User: What surface of the target does the binder cover?

Reply: The target is a flavodoxin domain-containing protein from Litoribacter. The binder covers a helix rich in hydrophobic side chains, along with nearby loops bearing polar and positively charged groups. All structures and binding outcomes here are computed, not measured.

User: The binder is a 74-residue minibinder, and these are the starting sequences.

Target: MQPLILYHTKYGSSKLYAEWLREDLGRGEIRDLRGFDATGLRDFGQIVIVSSIYIGKVGAMDFMVHHWGELLEKQTYLLVVGSAEPGSEESKQAYMLIPREIREGLNGYYKLPGKIDFQKLSFIHKLMLWFKGIRRSEDKMDRAALQPVIQDLIRA

Binder: SLDDLDEESLKDFFDDLLKKGPKDDPNFDDDDAELFEAFKSVFLSIFKKYSPKEIRKNPKEIKKEIYESMRGYL

In round 1, would F13V/L35F help or hurt the interaction?

Reply: Hurt, badly, in the prediction. Binder F13 rests on target F123, and binder L35 sits among target I55, I124 and M128. The variant has no reliable pose. Valine may leave a gap, or phenylalanine may crowd the site.

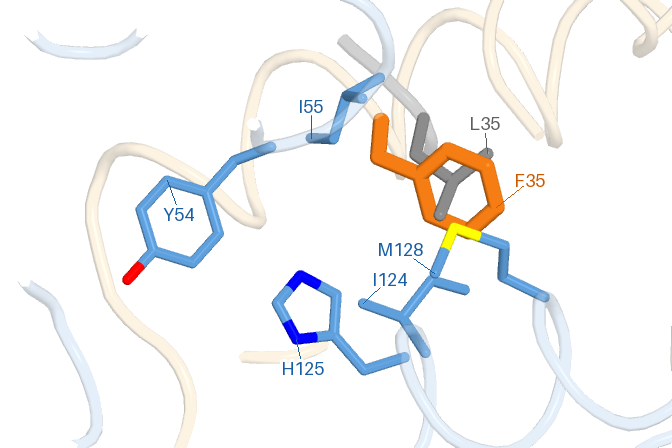
L35F near target I55, I124 and M128, with the old side chain gray, the new one orange and target residues blue. Only one of the repeated predictions is pictured each time, with dashes for its possible hydrogen bonds; the text goes by what most predictions agree on, which may be fewer bonds.

User: In round 2, is D29P/F36Y/I66W a stronger or weaker binder than the running best?

Reply: Much weaker, as modelled, with no trustworthy placement. Proline cannot keep binder D29's salt bridge to target K10. The other edits add a hydroxyl beside target I124 and bulk beside target F131, so any of them could be responsible.

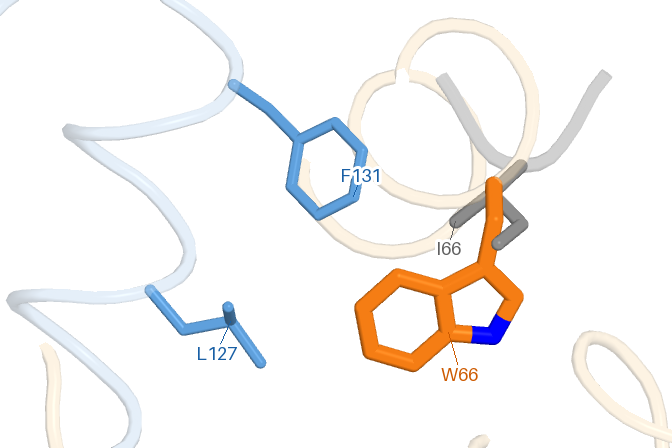
I66W overlaid on the earlier pose, near target L127 and F131.

User: Is round 3's D25S/D32S/L74M harmful or helpful to the complex?

Reply: The prediction is very harmful. Binder D25 hydrogen-bonds to the backbone of target F123, D32 to target Y54 and S122, and L74 touches target M128 and K132. No dependable pose remains, perhaps because serine lacks the reach and charge of aspartate.

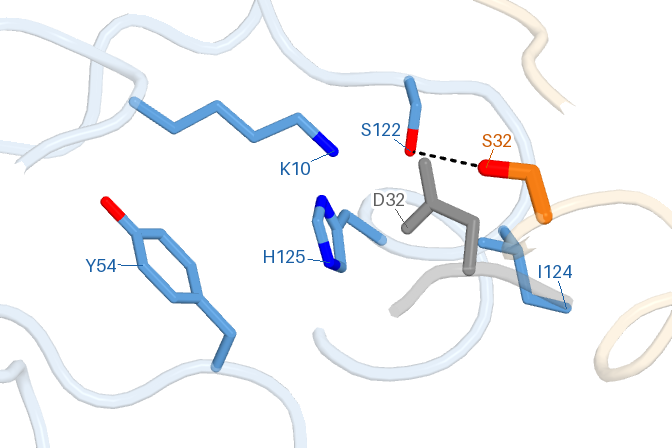
D32S near target K10, Y54 and S122.

User: How does K63M/I66L/Y67I, in round 4, alter recognition of the target?

Reply: Predicted recognition worsens sharply. All three binder positions, in the fourth helix, lie against target F131. Methionine removes a positive charge near target R135, which looks sensible, yet the docking becomes uncertain. Shape may matter here as well as hydrophobicity.

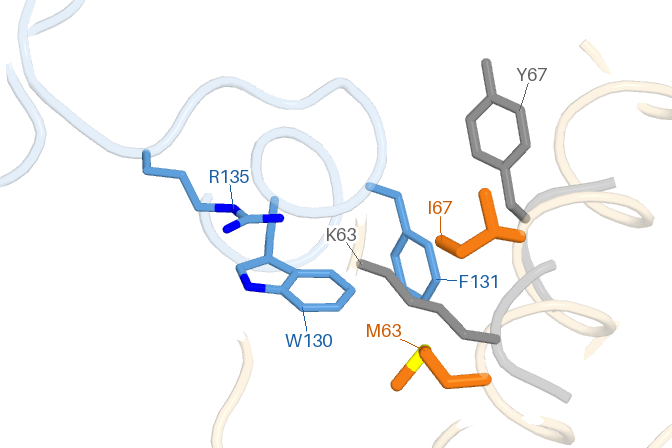
K63M and Y67I overlaid on the earlier pose, near target W130, F131 and R135.

User: Would L2K/D32S/L35D help or hurt in round 5?

Reply: It is predicted to hurt greatly, and no credible pose emerges. Binder L2 contacts target L127 and W130, and L35 also has hydrophobic neighbours. Charges in such places are probably costly, and D32's carboxylate is gone too.

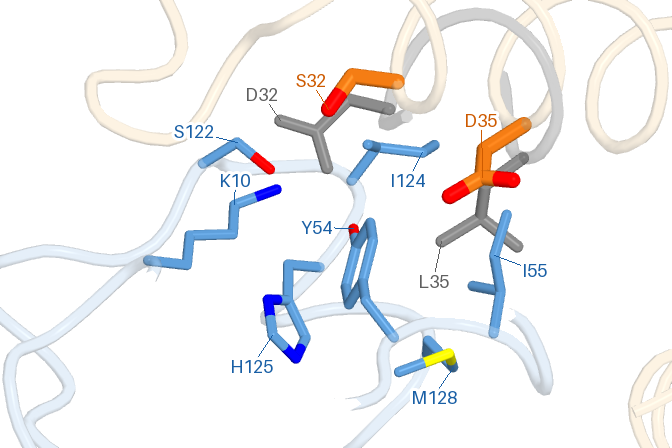
L35D and D32S overlaid on the earlier pose, near target Y54, I55, I124 and M128.

User: Round 6 is L2M/L35Y/F36P. Stronger or weaker?

Reply: Far weaker by prediction, without a settled pose. Proline removes the binder ring touching target I124 and may disrupt the second helix. Beside it, tyrosine may fit leucine's space poorly.

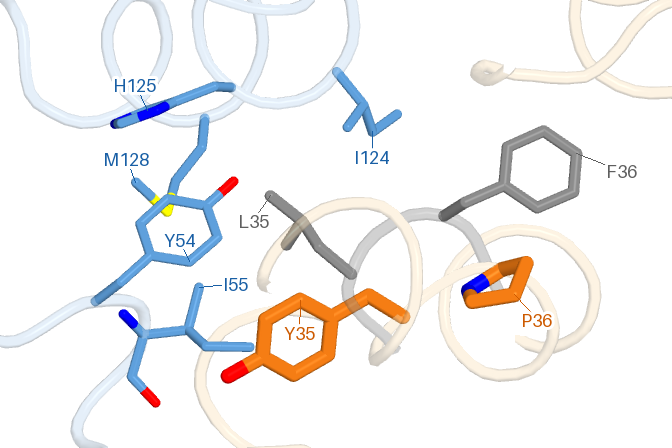
L35Y and F36P overlaid on the earlier pose, near target I55, I124 and M128.

User: Is F39A/K63F/I66A harmful or helpful in round 7?

Reply: Severely harmful, as computed. Binder F39 spans target I124, L127, M128 and F131, while K63 and I66 also meet that last ring. The two alanines plausibly hollow out this packing, and the variant cannot be placed reliably.

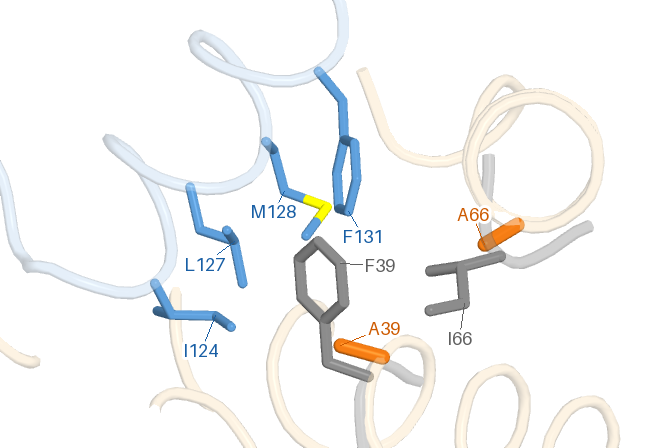
F39A and I66A near target I124, L127, M128 and F131.

User: What does round 8's L2Y/D32Y/K63M do to recognition?

Reply: Modelled recognition worsens greatly, with no convincing pose. Tyrosine may be too bulky for binder D32's polar niche by target Y54 and S122, though the other edits also alter contacts with target W130. The starting design remains the running best.

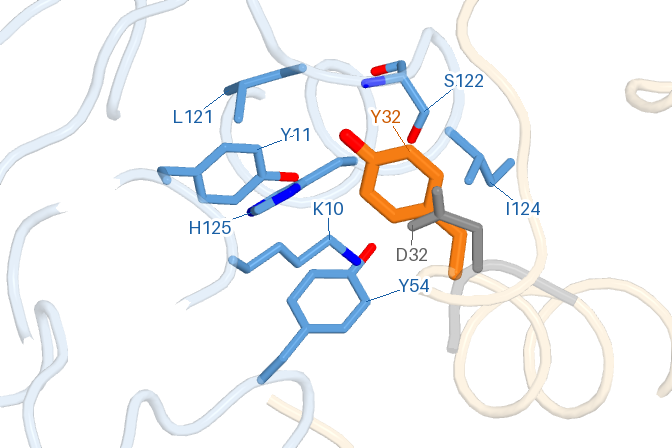
D32Y overlaid on the earlier pose, near target K10, Y54 and S122.

User: Would D4E/L17F help or hurt in round 9?

Reply: Help, in the prediction, and it becomes the running best. Binder L17, in the first helix, only grazes target I124, whereas F17 reaches target F123, I124 and L127. Position 4 has no lasting contact either way, so the larger ring filling spare room is the likelier cause. Elsewhere, binder L5 gains a backbone hydrogen bond to target W130, and D31 loses its salt bridge to target K10.

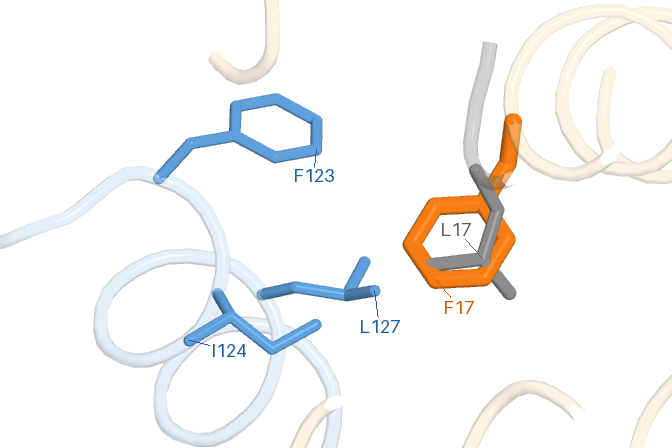
L17F near target F123, I124 and L127.

User: In round 10, is D29Y/D31W/F36R stronger or weaker than that?

Reply: Much weaker, as predicted, with no reliable placement. It removes binder D29's salt bridge to target K10, adds bulk beside target Y54 and puts a charge against hydrophobic target I124. Each could be costly.

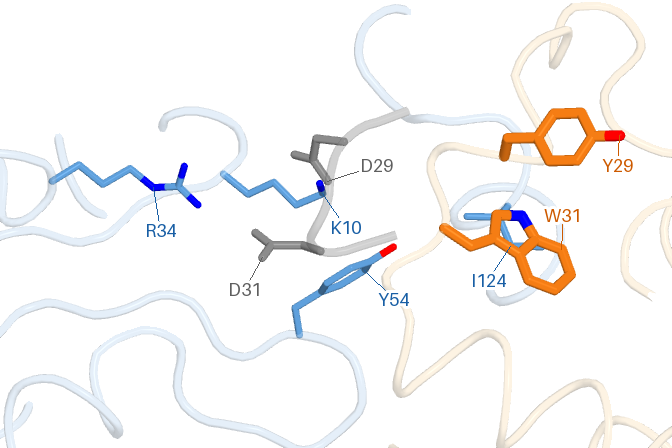
D31W and D29Y overlaid on the earlier pose, near target K10 and Y54.

User: Is round 11's K20N/D24E/L74F harmful or helpful?

Reply: Helpful, as modelled, so these edits carry forward too. At the binder's tip, F74 keeps leucine's contacts with target M128 and K132, reaches target F131 and adds a backbone hydrogen bond to K132. Positions 20 and 24 have no persistent contacts. The wider packing may explain the gain, although binder N27 lets go of target L121.

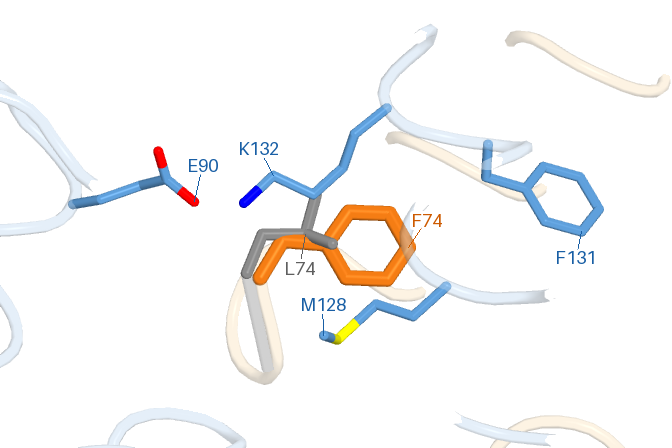
L74F near target M128, F131 and K132.

User: How does G21A/F28W alter recognition in round 12?

Reply: Predicted recognition worsens, so the running best stands. Binder W28 keeps the loop's contact with target I124 and adds target S122, while position 21 stays off the interface. However, binder L2 loses target F123, K126 and L127, which may outweigh the new contacts.

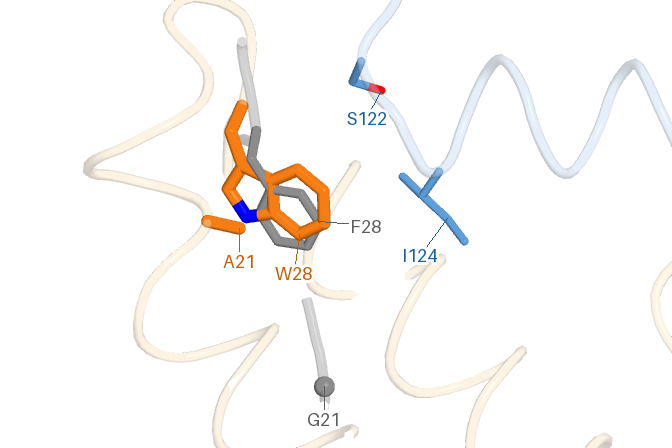
F28W and G21A, with target S122 and I124.

User: Would K19S/N27G/I66V help or hurt in round 13?

Reply: It is predicted to help, and becomes the running best. Binder position 27 gives up a hydrogen bond to the backbone of target K120 and merely brushes target K10. V66 still meets target F131, and position 19 has no steady partner. Binder K23 and D25 gain packing against target F123, while F17 loses it and F28 leaves target I124. Glycine may let the loop resettle, but the contacts offer no clear explanation.

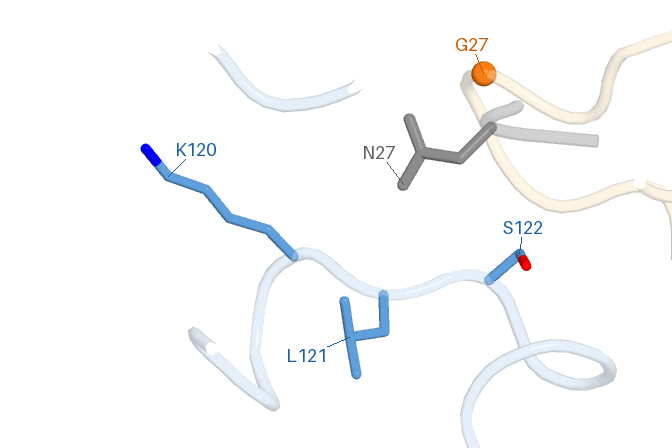
N27G near target K120, L121 and S122.

User: Is S1G/S9E, in round 14, stronger or weaker?

Reply: Far weaker, as computed, although neither binder position holds the target before or after. Binder L2 moves from target F123 and K126 toward W130 and F131, and binder L5 loses its packing on W130. The edits may act indirectly by shifting the N-terminal loop.

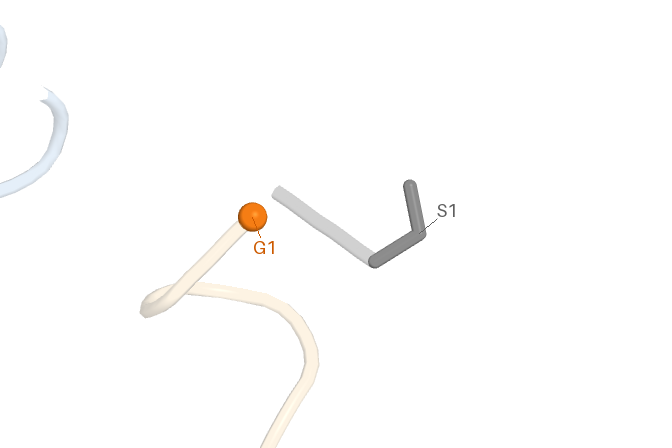
S1G with the old binder overlaid on the new pose, and no target residue near enough to draw.

User: Is round 15's S9E/Y73F harmful or helpful?

Reply: Very harmful, by prediction. Binder position 73 touches target I55 with either ring. Binder L2 again leaves target F123 and K126, and L10 loses target W130. The recurring shift casts suspicion on S9E, though it never appears alone.

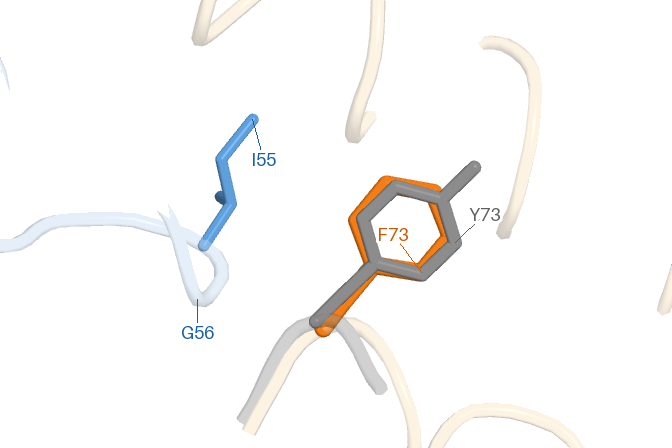
Y73F near target I55 and G56.

User: What happens to recognition with S1G/L5I/L18E in round 16?

Reply: It worsens sharply in the model. Binder L5 lies against target W130 and hydrogen-bonds to it through the backbone, but I5 hardly reaches it. Binder L10 also loses W130, and F17 loses target I124 and L127. Positions 1 and 18 have no stable target contacts, so any effect from them is presumably indirect.

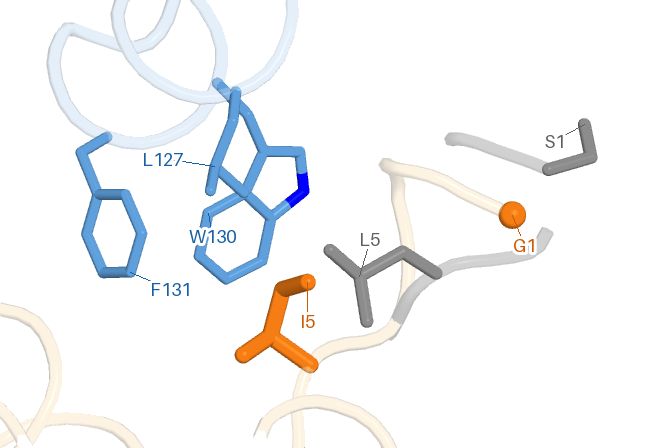
L5I and S1G with the old binder overlaid on the new pose, near target L127, W130 and F131.

User: Would D25K/D32W/Y67L help or hurt in round 17?

Reply: Hurt, heavily, as predicted, leaving no dependable pose. Lysine cannot accept binder D25's hydrogen bond from the target backbone. Tryptophan cannot keep the salt bridge that binder D32 now makes with target K10, and leucine replaces a ring touching target K132.

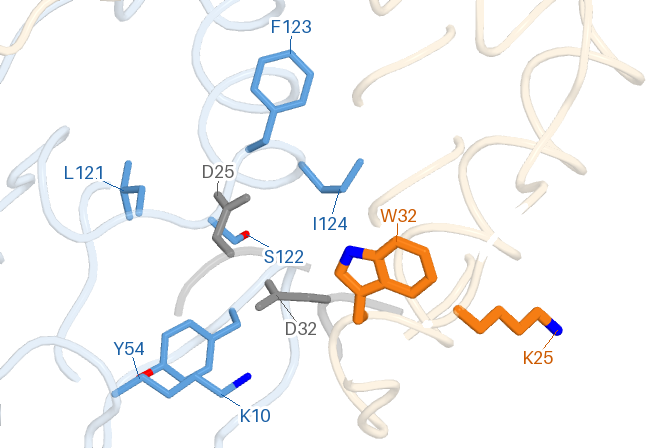
D32W and D25K near target K10, Y54, S122 and F123.

User: In round 18, is L10Y/F13Y/D32N stronger or weaker?

Reply: Much weaker in the prediction, with uncertain docking. The tyrosines bring hydroxyls to binder positions facing target W130, F123 and L127. Asparagine keeps D32's size but loses the charge that pairs with target K10. Either kind of change could be the cause.

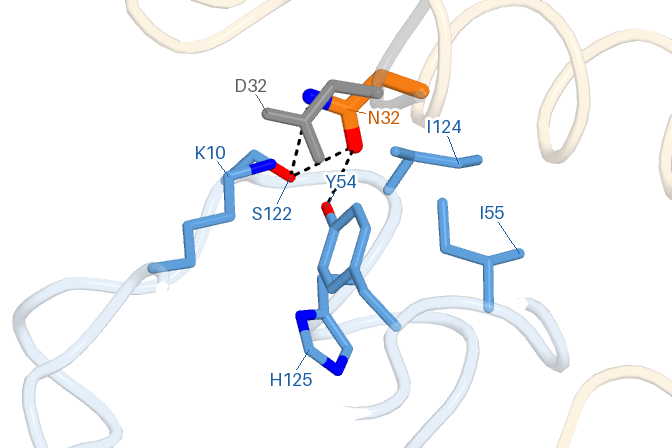
D32N near target K10, Y54 and S122.

User: Which design is best overall?

Reply: The one from round 13, carrying D4E/L17F/K19S/K20N/D24E/N27G/I66V/L74F. It is predicted to bind far better than the start, with a confidently modelled interface.

Final binder: SLDELDEESLKDFFDDFLSNGPKEDPGFDDDDAELFEAFKSVFLSIFKKYSPKEIRKNPKEIKKEVYESMRGYF

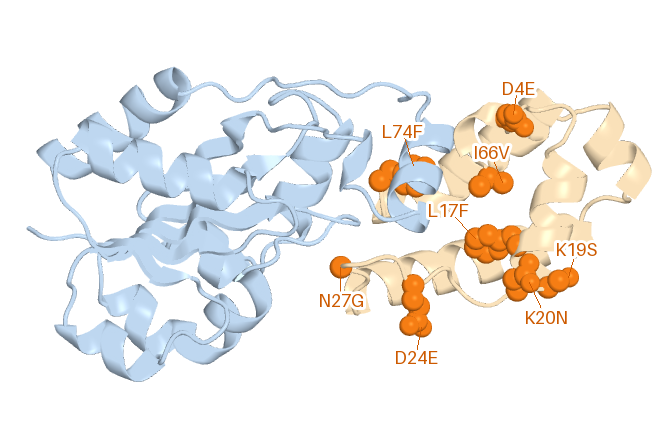
The final complex, with the target pale blue, the binder pale orange and side chains that differ from the start as orange spheres.

User: What does this target want from a binder?

Reply: The predictions favor hydrophobic cover along the target helix from F123 to F131. The binder supplies it with leucine at 35, phenylalanine at 13, 17, 36, 39 and 74, and a small hydrophobic residue at 66. Binder L2, L5 and L10 cover target L127 and W130.

At the polar edge, they favor acidic binder residues: D29 and D32 for target K10, D31 and E34 for target K57, and D25 for the backbone of target F123. Every variant replacing binder D32, L35, F36 or K63 loses its reliable pose, though edits always come in groups, so individual effects are inferred. The predictions argue against replacing those residues, putting charges or proline into the hydrophobic patch, trimming F39 or disturbing the binder's N-terminal loop.